Target, a betaproteobacterial 3-hydroxyacyl-ACP dehydratase (possibly a single domain): MEVESALEFAADHPAFEGHFPGAPIVPGVLLLDAALHALEQSGHVVTEVASAKFLRPVGPGESLSLACQLERTGRARFVMSRGPENVASGQLVLGANA

Starting antibody Fv: VH: EVKLQESGGGLVQPGGSMKLSCVASGFTIKDYFMSWVRQSPEKGLEWVAEIASAPHGGATHYAESVKGKFIISRDDSKSRLYLQMNSLRAEDTGIYYCVLISQKRNLMKYWGQGTSVTVSS VL: DIQLTQSPAFMAASPGEKVTITCSVSSSVDDFDLHWYQQKSETSPKPWIYGASNLASGVPVRFSGSGSGTSYSLTISSMEAEDAATYYCQQDSSDLVTFGGGTKLEIK

Backbone model:
């Protein structure tokens, strides 16, 4: 089972304010929050972050795809990509089904 | 202290059946994924089956080599894991381990001492 | 099907010697899902290294793990007699659980 969504962080997003002048970067925690939100919107409970890897920086206005794959182990894997390029990935522990 | 103890192994004829049991002490198993892993000189360690915790729907999964022959089940009120083995063949011979899974680490964290199963003609 | 090939199948090392055991994986796996187990004679396997590089509780710091993708290794910086055992790698990605064939390590 997959959960898929599209993501973008606008240039005026508060996470860029006053930080990283000239080279704004989406914080890793914000990318992770997007993955958690997508799973919760699909009716899943996330109880822990098992792992997260931030492979490439993400700038304002970049179009990202998020794909979440539910696994037999009671975890979900997520991959965030910018076109063919993976920018983040990780594994989330799921709780009891809602 | 977590302790897992398997029982029910022994000698069985080809085509026969056997039911393995594993009892947990020092904790309850209801929130844990559980698995059976077997070991033989010919194949080494081989994953056999798994069963999810009740909160995760108790879903079962099997290695292709045992699908349709073996049935994993659990009784959380008795802290027991079971493996019903049917249509046994010589290649099912080995030591069978009861395993408790760390879901966070995707890791076979606790292993029992094993029970020996011999399928001999 | 993800196959794990361990090398060597058997080796012996003198006390103090550096030991490296390898695990080749037929398809790339997440290092988070690659684990090592130690098994001594007449006992069950024990978690030894999890997520490719994290030592399980009680494992001496002379052990380390590394790797990614299709190539992983377990290293003992200085062999001790108590390290004689069989070591297994294992993966649990999205498909099936598989183990390597094991590396039997003896003390010289």
């Amino acid at each position: 089972m997959e959960v898929e969504s599209a993501l973008e962080f606008a240039a005026d997003h508060p996470a860029f304010e006053g930080h990283f002048p000239g080279a704004p970067i989406v914080p890793g925690v914000l990318l992770l929050d997007a993955a958690l939100h997508a799973l919760e919107q699909s009716g899943h409970v996330v109880t822990e972050v098992a792992s997260a890897k931030f492979l490439r920086p993400v700038g304002p206005g970049e179009s990202l795809s998020l794909a979440c794959q539910l696994e037999r182990t009671g975890r979900a894997r997520f991959v965030m990509s910018r076109g063919p390029e993976n920018v983040a990935s990780g594994q989330l522990v799921l709780g009891a089904n809602a | 202290e977590v302790k897992l103890q398997e029982s029910g192994g022994g000698l069985v004829q080809p085509g026969g059946s056997m039911k393995l049991s594993c009892v947990a002490s020092g904790f309850t198993i209801k929130d844990y994924f559980m698995s059976w892993v077997r070991q033989s000189p010919e194949k080494g360690l081989e994953w056999v089956a798994e069963i999810a915790s009740a909160p995760h729907g108790g879903a079962t999964h099997y290695a292709e080599s045992v699908k349709g022959k073996f049935i994993i089940s659990r009784d959380d009120s008795k802290s027991r894991l079971y493996l019903q083995m049917n249509s046994l063949r010589a290649e099912d011979t080995g030591i069978y381990y009861c395993v408790l899974i760390s879901q966070k680490r995707n890791l076979m964290k606790y292993w029992g001492q094993g029970t020996s199963v011999t399928v001999s003609s | 099907d993800i196959q794990l090939t361990q090398s060597p199948a058997f080796m012996a090392a003198s006390p103090g010697e550096k030991v490296t055991i390898t695990c080749s994986v037929s398809s790339s796996v997440d290092d988070f899902d690659l684990h090592w187990y130690q098994q001594k004679s007449e006992t069950s396997p024990k978690p030894w290294i999890y997520g490719a590089s994290n030592l399980a509780s009680g494992v001496p710091v002379r052990f380390s793990g590394s790797g990614s993708g299709t190539s992983y290794s377990l290293t003992i910086s200085s062999m001790e007699a108590e390290d004689a055992a069989t070591y297994y790698c294992q993966q649990d990605s999205s498909d099936l659980v598989t183990f390597g064939g094991g590396t039997k390590l003896e003390i010289k």

The site comprised strand residues, including Glu48, Ala50, Lys53, Arg75, Arg77 and Val93, and loop residues Arg72, Thr73, Gly95 and Ala96. Antibody residues are marked HC (heavy chain) or LC (light chain) and numbered sequentially along each chain; unmarked residues are the target's. All structures and changes in binding were computed, not measured. Each trial was built on the reference, the best design up to that point.

## Trial 1

HC His56→Phe + LC Phe32→Asp + LC Leu96→Ser replaced, respectively, a hydrogen bond donor or acceptor paired with the Leu94 backbone, a ring against Ala50, Ser51 and Gln91, and a side chain grazing Arg72. Introduced into the starting design, the mutations produced a large predicted loss in binding. No reliable pose emerged, so the cause was unresolved.

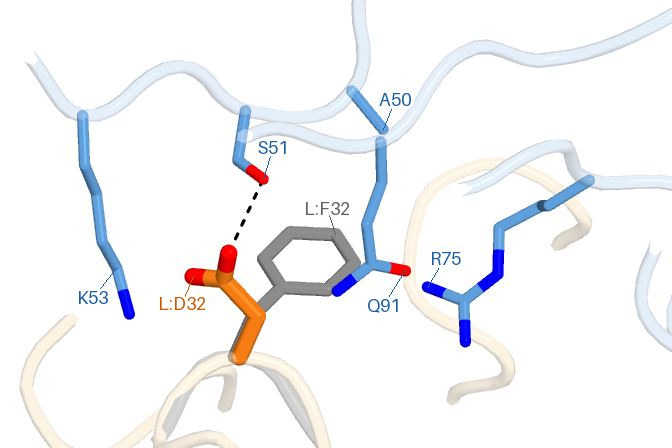
LC Phe32→Asp is shown near Ala50, Ser51 and Lys53, with the old side chain gray, the new one orange and target residues blue. Each close-up shows one of several predicted models, with close polar atoms joined by dashes; the discussion ignores those that don't recur across predictions.

## Trial 2

HC Pro55→Val + HC His56→Phe + LC Phe32→Asp repeated two mutations and replaced a proline resting on Ala96. Computed binding was weaker, again without a dependable pose. Phenylalanine cannot reproduce histidine's side-chain hydrogen bonding, a possible liability in both trials.

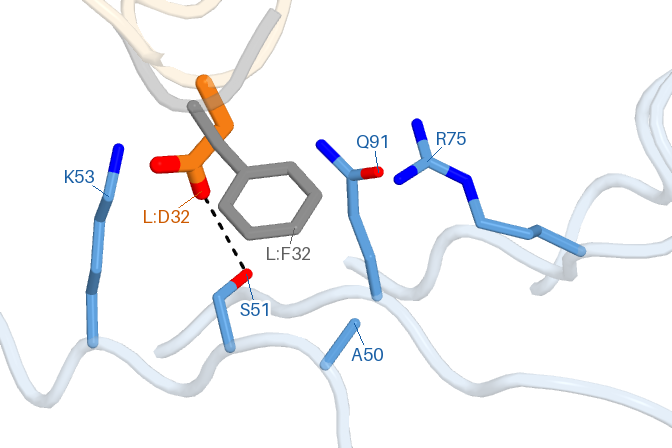
LC Phe32→Asp is shown with Ser51, Lys53 and Gln91.

## Trial 3

HC Pro55→Val + HC Asn106→Ala + LC Phe32→Asp left HC His56 intact and shortened a residue lying against Arg75. As modeled, the combination enhanced binding, and it became the reference.

HC Val55 covered Gly95 and Ala96, and HC Ala106 met Thr73. LC Asp32 hydrogen-bonded to Ser51 and formed a salt bridge with Lys53. HC Lys104 gained Val93 packing and a backbone hydrogen bond to Arg75, while LC Asp30 lost its bond to Gln91. Another carboxylate plausibly suited this basic patch, although no mutation was tested alone. The contrast with trial 2 suggested that keeping HC His56, introducing HC Ala106, or both mattered.

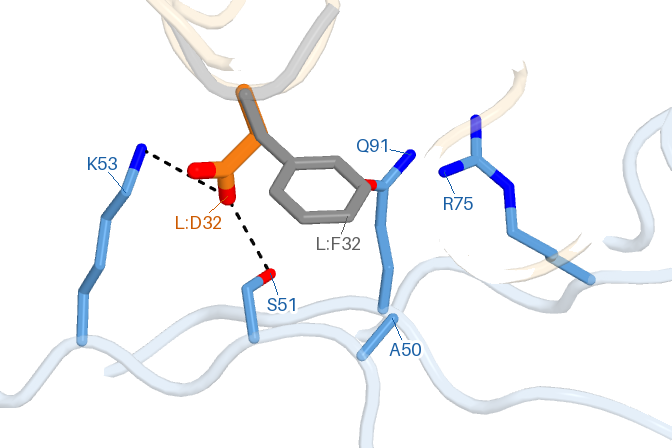
LC Phe32→Asp is shown beside Ser51, Lys53 and Arg75.

## Trial 4

LC Asp30→Ile + LC Asp92→Gln + LC Val97→Trp replaced a salt-bridge partner of Lys53 and Arg77, another of Arg72, and a valine grazing Arg72. In the reference, they produced a large predicted loss in binding. LC Ile30 still touched Arg77 and LC Trp97 lay against Arg72 and Thr73, but this packing apparently could not compensate for the missing charge pairs.

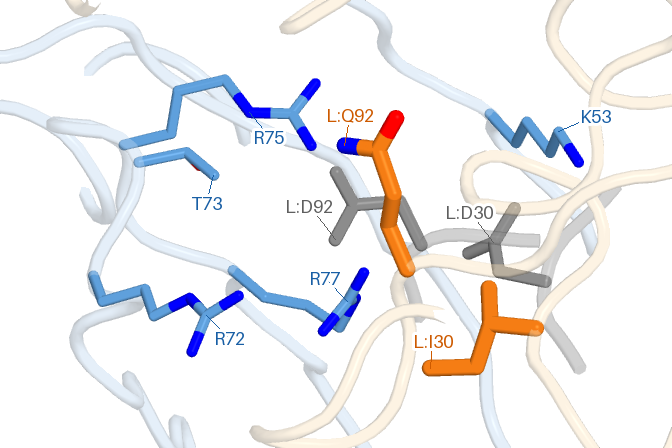
LC Asp30→Ile + LC Asp92→Gln is shown with Lys53, Arg72 and Arg77.

## Trial 5

HC Ala106→Asp + LC Asp31→Gln + LC Val97→Ile altered a contact with Thr73, a salt bridge to Lys53 and a marginal contact with Arg72. Computed binding was much weaker. The pose shifted, no new residue made a stable contact, and HC Gln103 left Gly74 and Val93. Losing a Lys53 partner or placing charge beside Thr73 may have contributed.

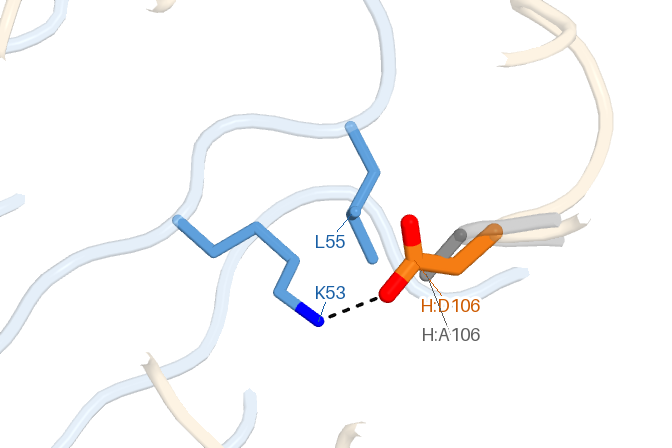
HC Ala106→Asp is shown with Lys53 and Leu55, with the reference superposed on the variant's pose.

## Trial 6

HC Phe33→Leu + HC Lys104→Glu + LC Asp92→Glu changed a ring on Thr73 and Gly74 and the salt-bridge partners of Glu48 and Arg72. The modeled set sharply impaired binding and gave no reliable pose. Repulsion between HC Glu104 and Glu48 was one plausible cause.

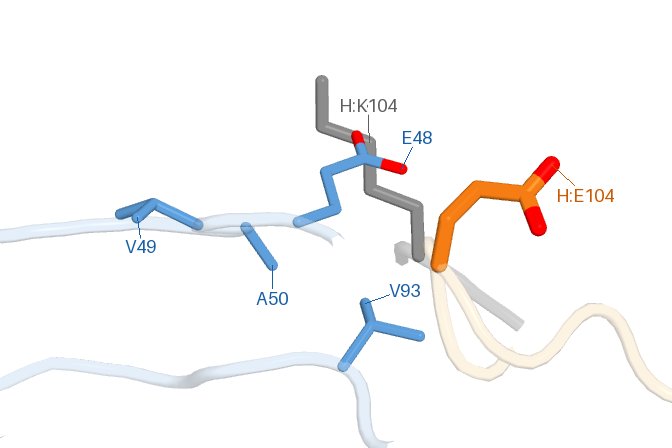
HC Lys104→Glu is shown with Glu48, Ala50 and Val93.

## Trial 7

HC Gln103→Leu + HC Lys104→Arg + LC Asp92→Tyr replaced a glutamine hydrogen-bonded to the Gly74 and Leu94 backbones, along with the partners of Glu48 and Arg72. Together they produced a large predicted loss in binding, with no dependable pose. Arginine preserved the positive charge, but leucine cannot hydrogen-bond through its side chain and tyrosine cannot supply a carboxylate.

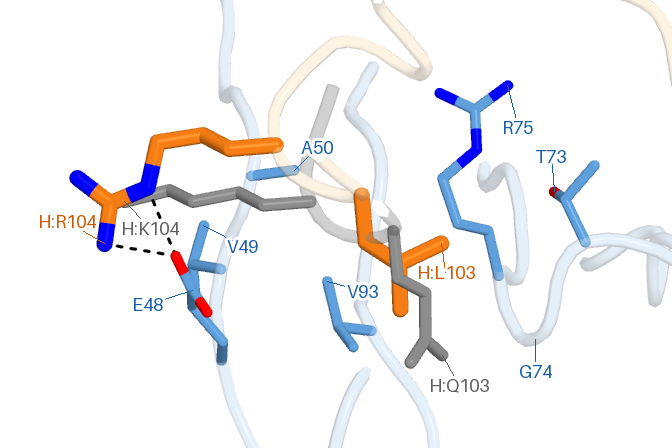
HC Gln103→Leu + HC Lys104→Arg is shown with Glu48, Gly74 and Val93.

## Trial 8

HC His56→Asp + LC Asp30→Thr + LC Asp95→Asn changed residues bonded to the Leu94 backbone, to Lys53 and Arg77, and to Arg72, respectively. Computed binding was far weaker, and the pose was uncertain. Like phenylalanine, aspartate may have lacked histidine's combination of ring packing and hydrogen bonding, although two LC charges were also removed.

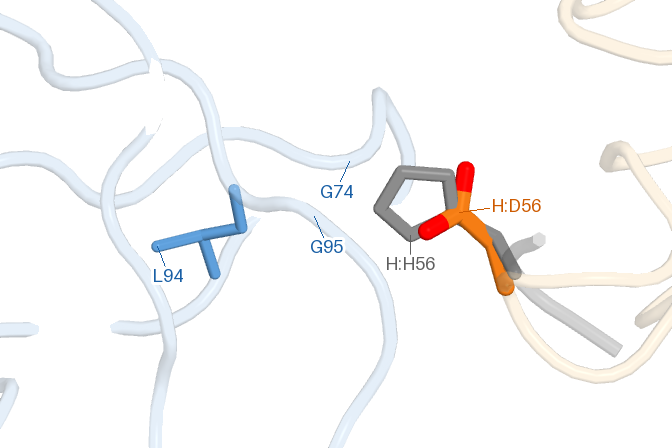
HC His56→Asp is shown with Gly74, Leu94 and Gly95, with the variant superposed on the reference pose.

## Trial 9

HC Gln103→Phe + LC Asp32→Tyr + LC Asp95→Tyr placed rings at positions that had hydrogen-bonded to Gly74 and Leu94, to Ser51, and to Arg72. In the model, this severely impaired binding, leaving no reliable pose. Bulky rings probably fitted these polar contacts poorly, and tyrosine could not retain the Lys53 salt bridge.

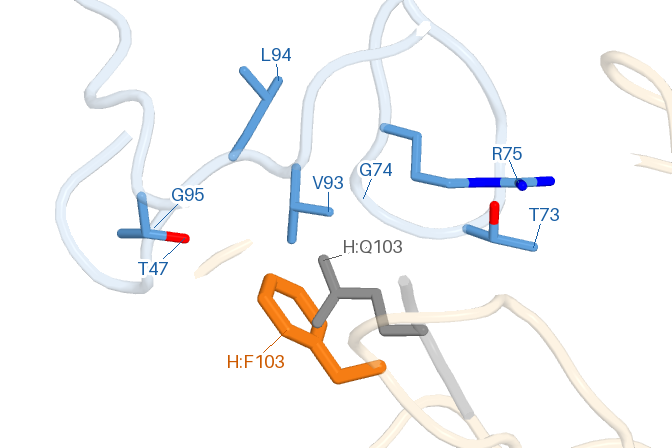
HC Gln103→Phe is shown with Gly74, Val93 and Leu94.

## Trial 10

HC Ile29→Leu + HC Gly58→Ser + HC Arg105→Tyr changed two residues without stable target contacts and an arginine hydrogen-bonded to the Ala50 backbone. Introduced into the reference, they produced a predicted loss in binding. HC Tyr105 only brushed Ala50 and Arg75, making the missing hydrogen bond the simplest explanation.

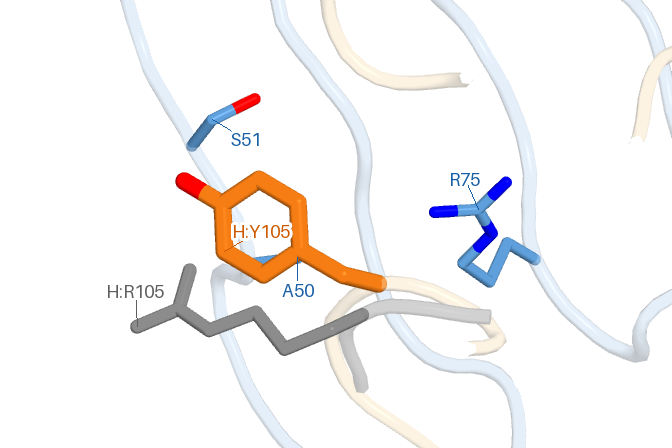
HC Arg105→Tyr is shown with Ala50, Ser51 and Arg75.

## Trial 11

HC Phe33→Val + LC Ser93→Glu + LC Ser94→Ile replaced the ring on Thr73 and Gly74 and two serines with little or no contact. Computed binding was much weaker. LC Glu93 grazed Arg72 and LC Ile94 reached Gln69 and Glu71, but HC Val33 touched only Thr73, and HC Gln103 lost both hydrogen bonds. The ring may have helped hold that region in register.

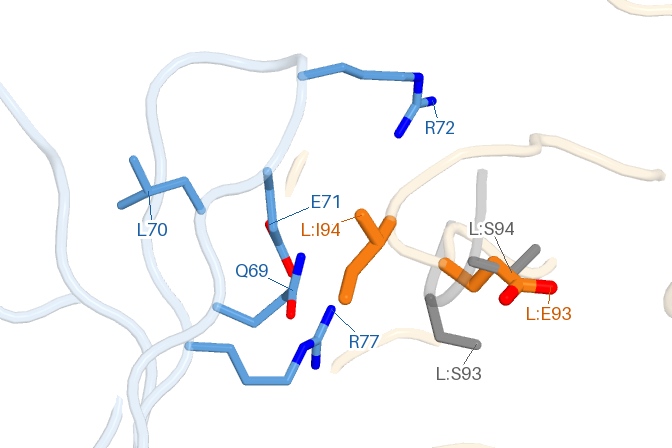
LC Ser93→Glu + LC Ser94→Ile is shown with Gln69, Glu71 and Arg72.

## Trial 12

HC Lys104→Val + LC Asp32→Phe + LC Val97→Tyr replaced the partners of Glu48 and Lys53 and enlarged a residue near Arg72. The modeled combination greatly impaired binding and yielded no trustworthy pose. Removing two complementary charges at once was a likely reason.

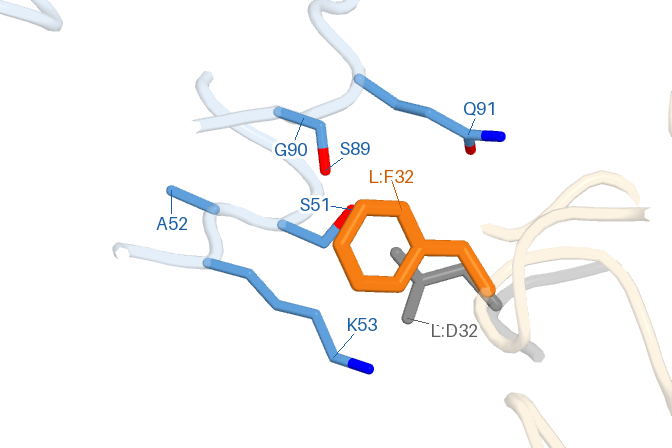
LC Asp32→Phe is shown with Ser51, Lys53 and Gln91.

## Trial 13

HC Phe33→His + HC Ala106→Thr + LC Asp95→Gln altered two residues packed against Thr73 and one whose backbone bonded to Arg72. They produced a large predicted loss in binding. The pose was too uncertain to interpret, though added polarity beside Thr73 may have been unfavorable.

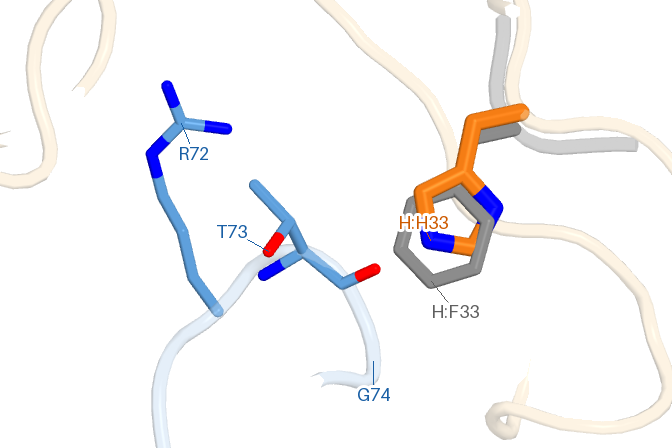
HC Phe33→His is shown with Arg72, Thr73 and Gly74.

## Trial 14

HC Ile101→Leu + HC Ala106→Pro + LC Asp31→Glu changed a residue without stable contacts, one touching Thr73 and a partner of Lys53. Computed binding was far weaker, with no reliable pose. Two mutations were conservative, so proline's constraint on the HC CDR3 backbone was a plausible but untested cause.

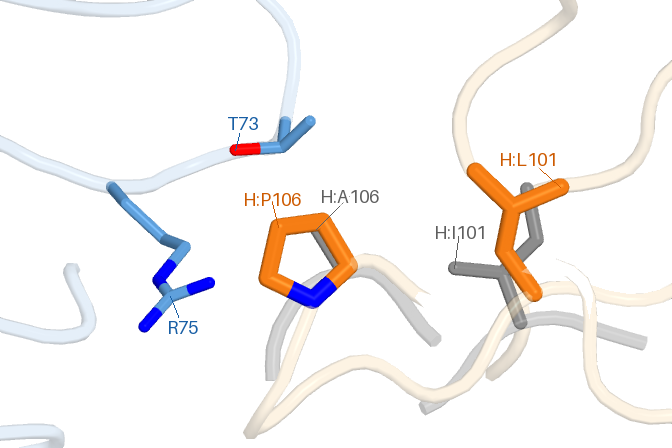
HC Ile101→Leu + HC Ala106→Pro is shown with Thr73 and Arg75.

## Trial 15

HC Val55→Pro + HC Arg105→Tyr + LC Val97→Ala altered contacts with Gly95 and Ala96, the Ala50 backbone, and, marginally, Arg72. As modeled, the set strongly impaired binding. HC Pro55 touched only Ala96, HC Tyr105 again lacked the Ala50 bond, and HC Gln103 lost both hydrogen bonds. The loss exceeded that in trial 10, suggesting that one or both valines helped seat the antibody.

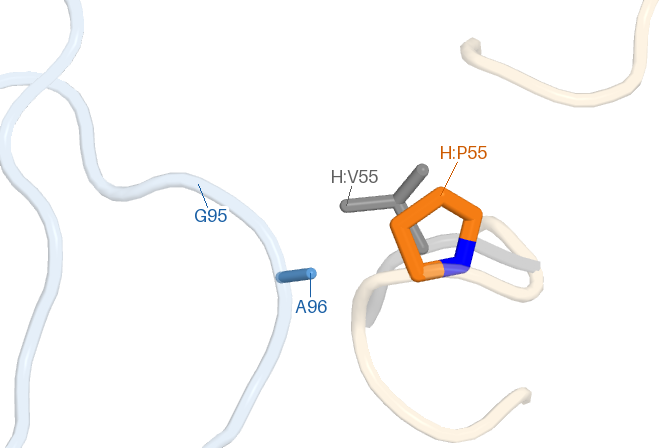
HC Val55→Pro is shown with Gly95 and Ala96.

## Trial 16

HC Tyr32→Glu + HC Gly57→Asp + LC Val29→Ile changed three residues without stable target contacts. Introduced into the reference, they produced a predicted gain in binding and were carried forward.

None of the new residues made a stable contact either. LC Asp30 lost its packing on Arg77 but kept its salt bridges, and LC Asp33 no longer lay close to the like-charged Glu71. Reduced repulsion or altered loop shape may have helped, but the contacts did not clearly explain the gain.

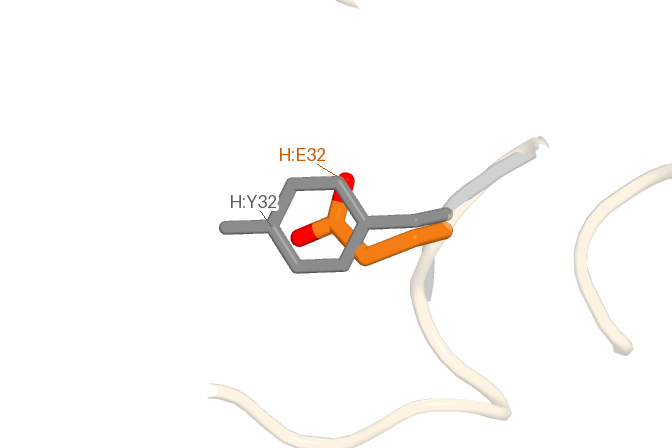
HC Tyr32→Glu is shown, with no target residue near enough to draw.

## Trial 17

HC Phe33→His + LC Asp31→Ala + LC Asp32→Phe replaced the ring on Thr73 and Gly74 and two partners of Lys53. Computed binding was much weaker than for the new reference. HC His33 touched only Thr73, and LC Ala31 made no stable contact. LC Phe32 packed against Ala50, Ser51, Arg75 and Gln91, which apparently did not offset the lost salt bridges.

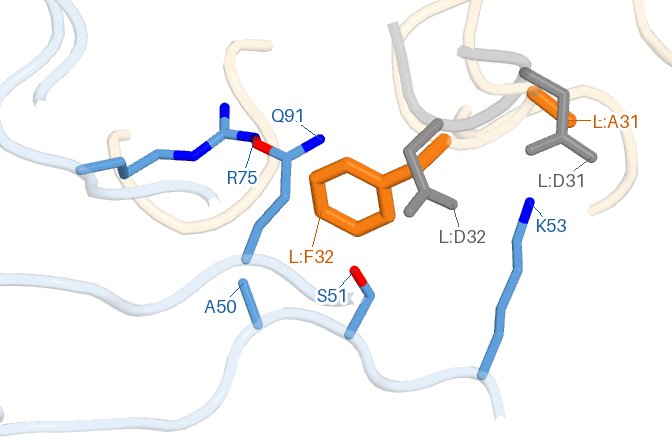
LC Asp31→Ala + LC Asp32→Phe is shown with Ser51, Lys53 and Gln91.

## Trial 18

HC Lys104→Tyr + HC Arg105→Glu + LC Asp30→Glu changed the partners of Glu48, the Ala50 backbone, and Lys53 and Arg77. In the model, they markedly impaired binding. HC Tyr104 still packed on Glu48 and Ala50, HC Glu105 merely grazed Arg75, and LC Glu30 touched Arg77 without a salt bridge. LC Asp33 and LC Asp92 lost their bridges to Arg75 and Arg72, suggesting broad disruption of the charge network.

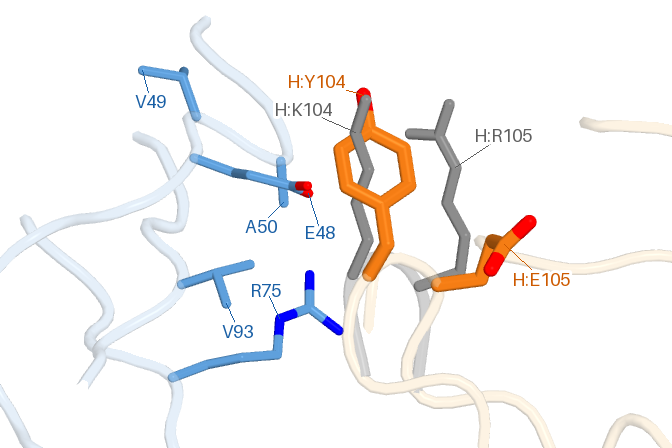
HC Lys104→Tyr + HC Arg105→Glu is shown with Glu48, Ala50 and Arg75.

## Final design

The best design came from trial 16 and combined HC Tyr32→Glu + HC Pro55→Val + HC Gly57→Asp + HC Asn106→Ala + LC Val29→Ile + LC Phe32→Asp. It was predicted to bind far better than the starting Fv, with moderate confidence in the interface.

Final sequence: VH: EVKLQESGGGLVQPGGSMKLSCVASGFTIKDEFMSWVRQSPEKGLEWVAEIASAVHDGATHYAESVKGKFIISRDDSKSRLYLQMNSLRAEDTGIYYCVLISQKRALMKYWGQGTSVTVSS VL: DIQLTQSPAFMAASPGEKVTITCSVSSSIDDDDLHWYQQKSETSPKPWIYGASNLASGVPVRFSGSGSGTSYSLTISSMEAEDAATYYCQQDSSDLVTFGGGTKLEIK

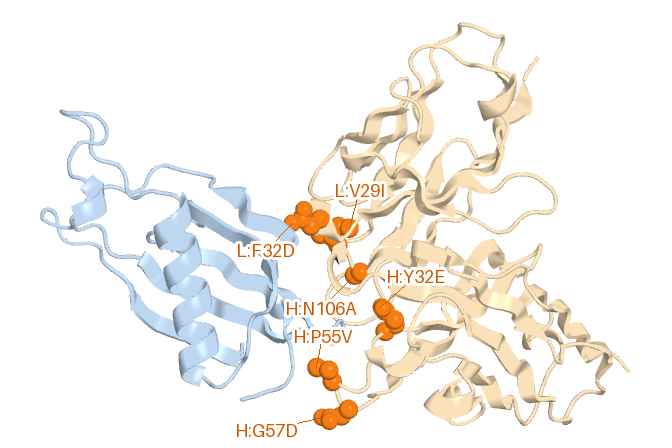
The final complex is shown with the target pale blue, the antibody pale orange and side chains that differ from the start as orange spheres.

## Preferences of the target

Because mutations were made in groups, preferences at single positions remained inferences. The predictions favored aspartates at LC 30–33 facing Lys53, Arg75 and Arg77, with LC Asp92 and HC Glu50 pairing with Arg72. Glu48 was matched by HC Lys104, which also packed on Ala50 and Val93. Exposed target backbone suited the hydrogen-bonding side chains of HC His56, HC Gln103 and HC Arg105. Nonpolar packing was favored from HC Phe33 on Thr73 and Gly74, the small HC Ala106 on Thr73, and HC Val55 on Gly95 and Ala96.

The predictions disfavored combinations that traded salt bridges or backbone hydrogen bonds for hydrophobic bulk, reversed the charge facing Glu48, or put smaller or more polar residues in place of HC Phe33. Even charge-preserving replacements appeared only in variants predicted to bind more weakly, so side-chain length and shape may matter alongside charge.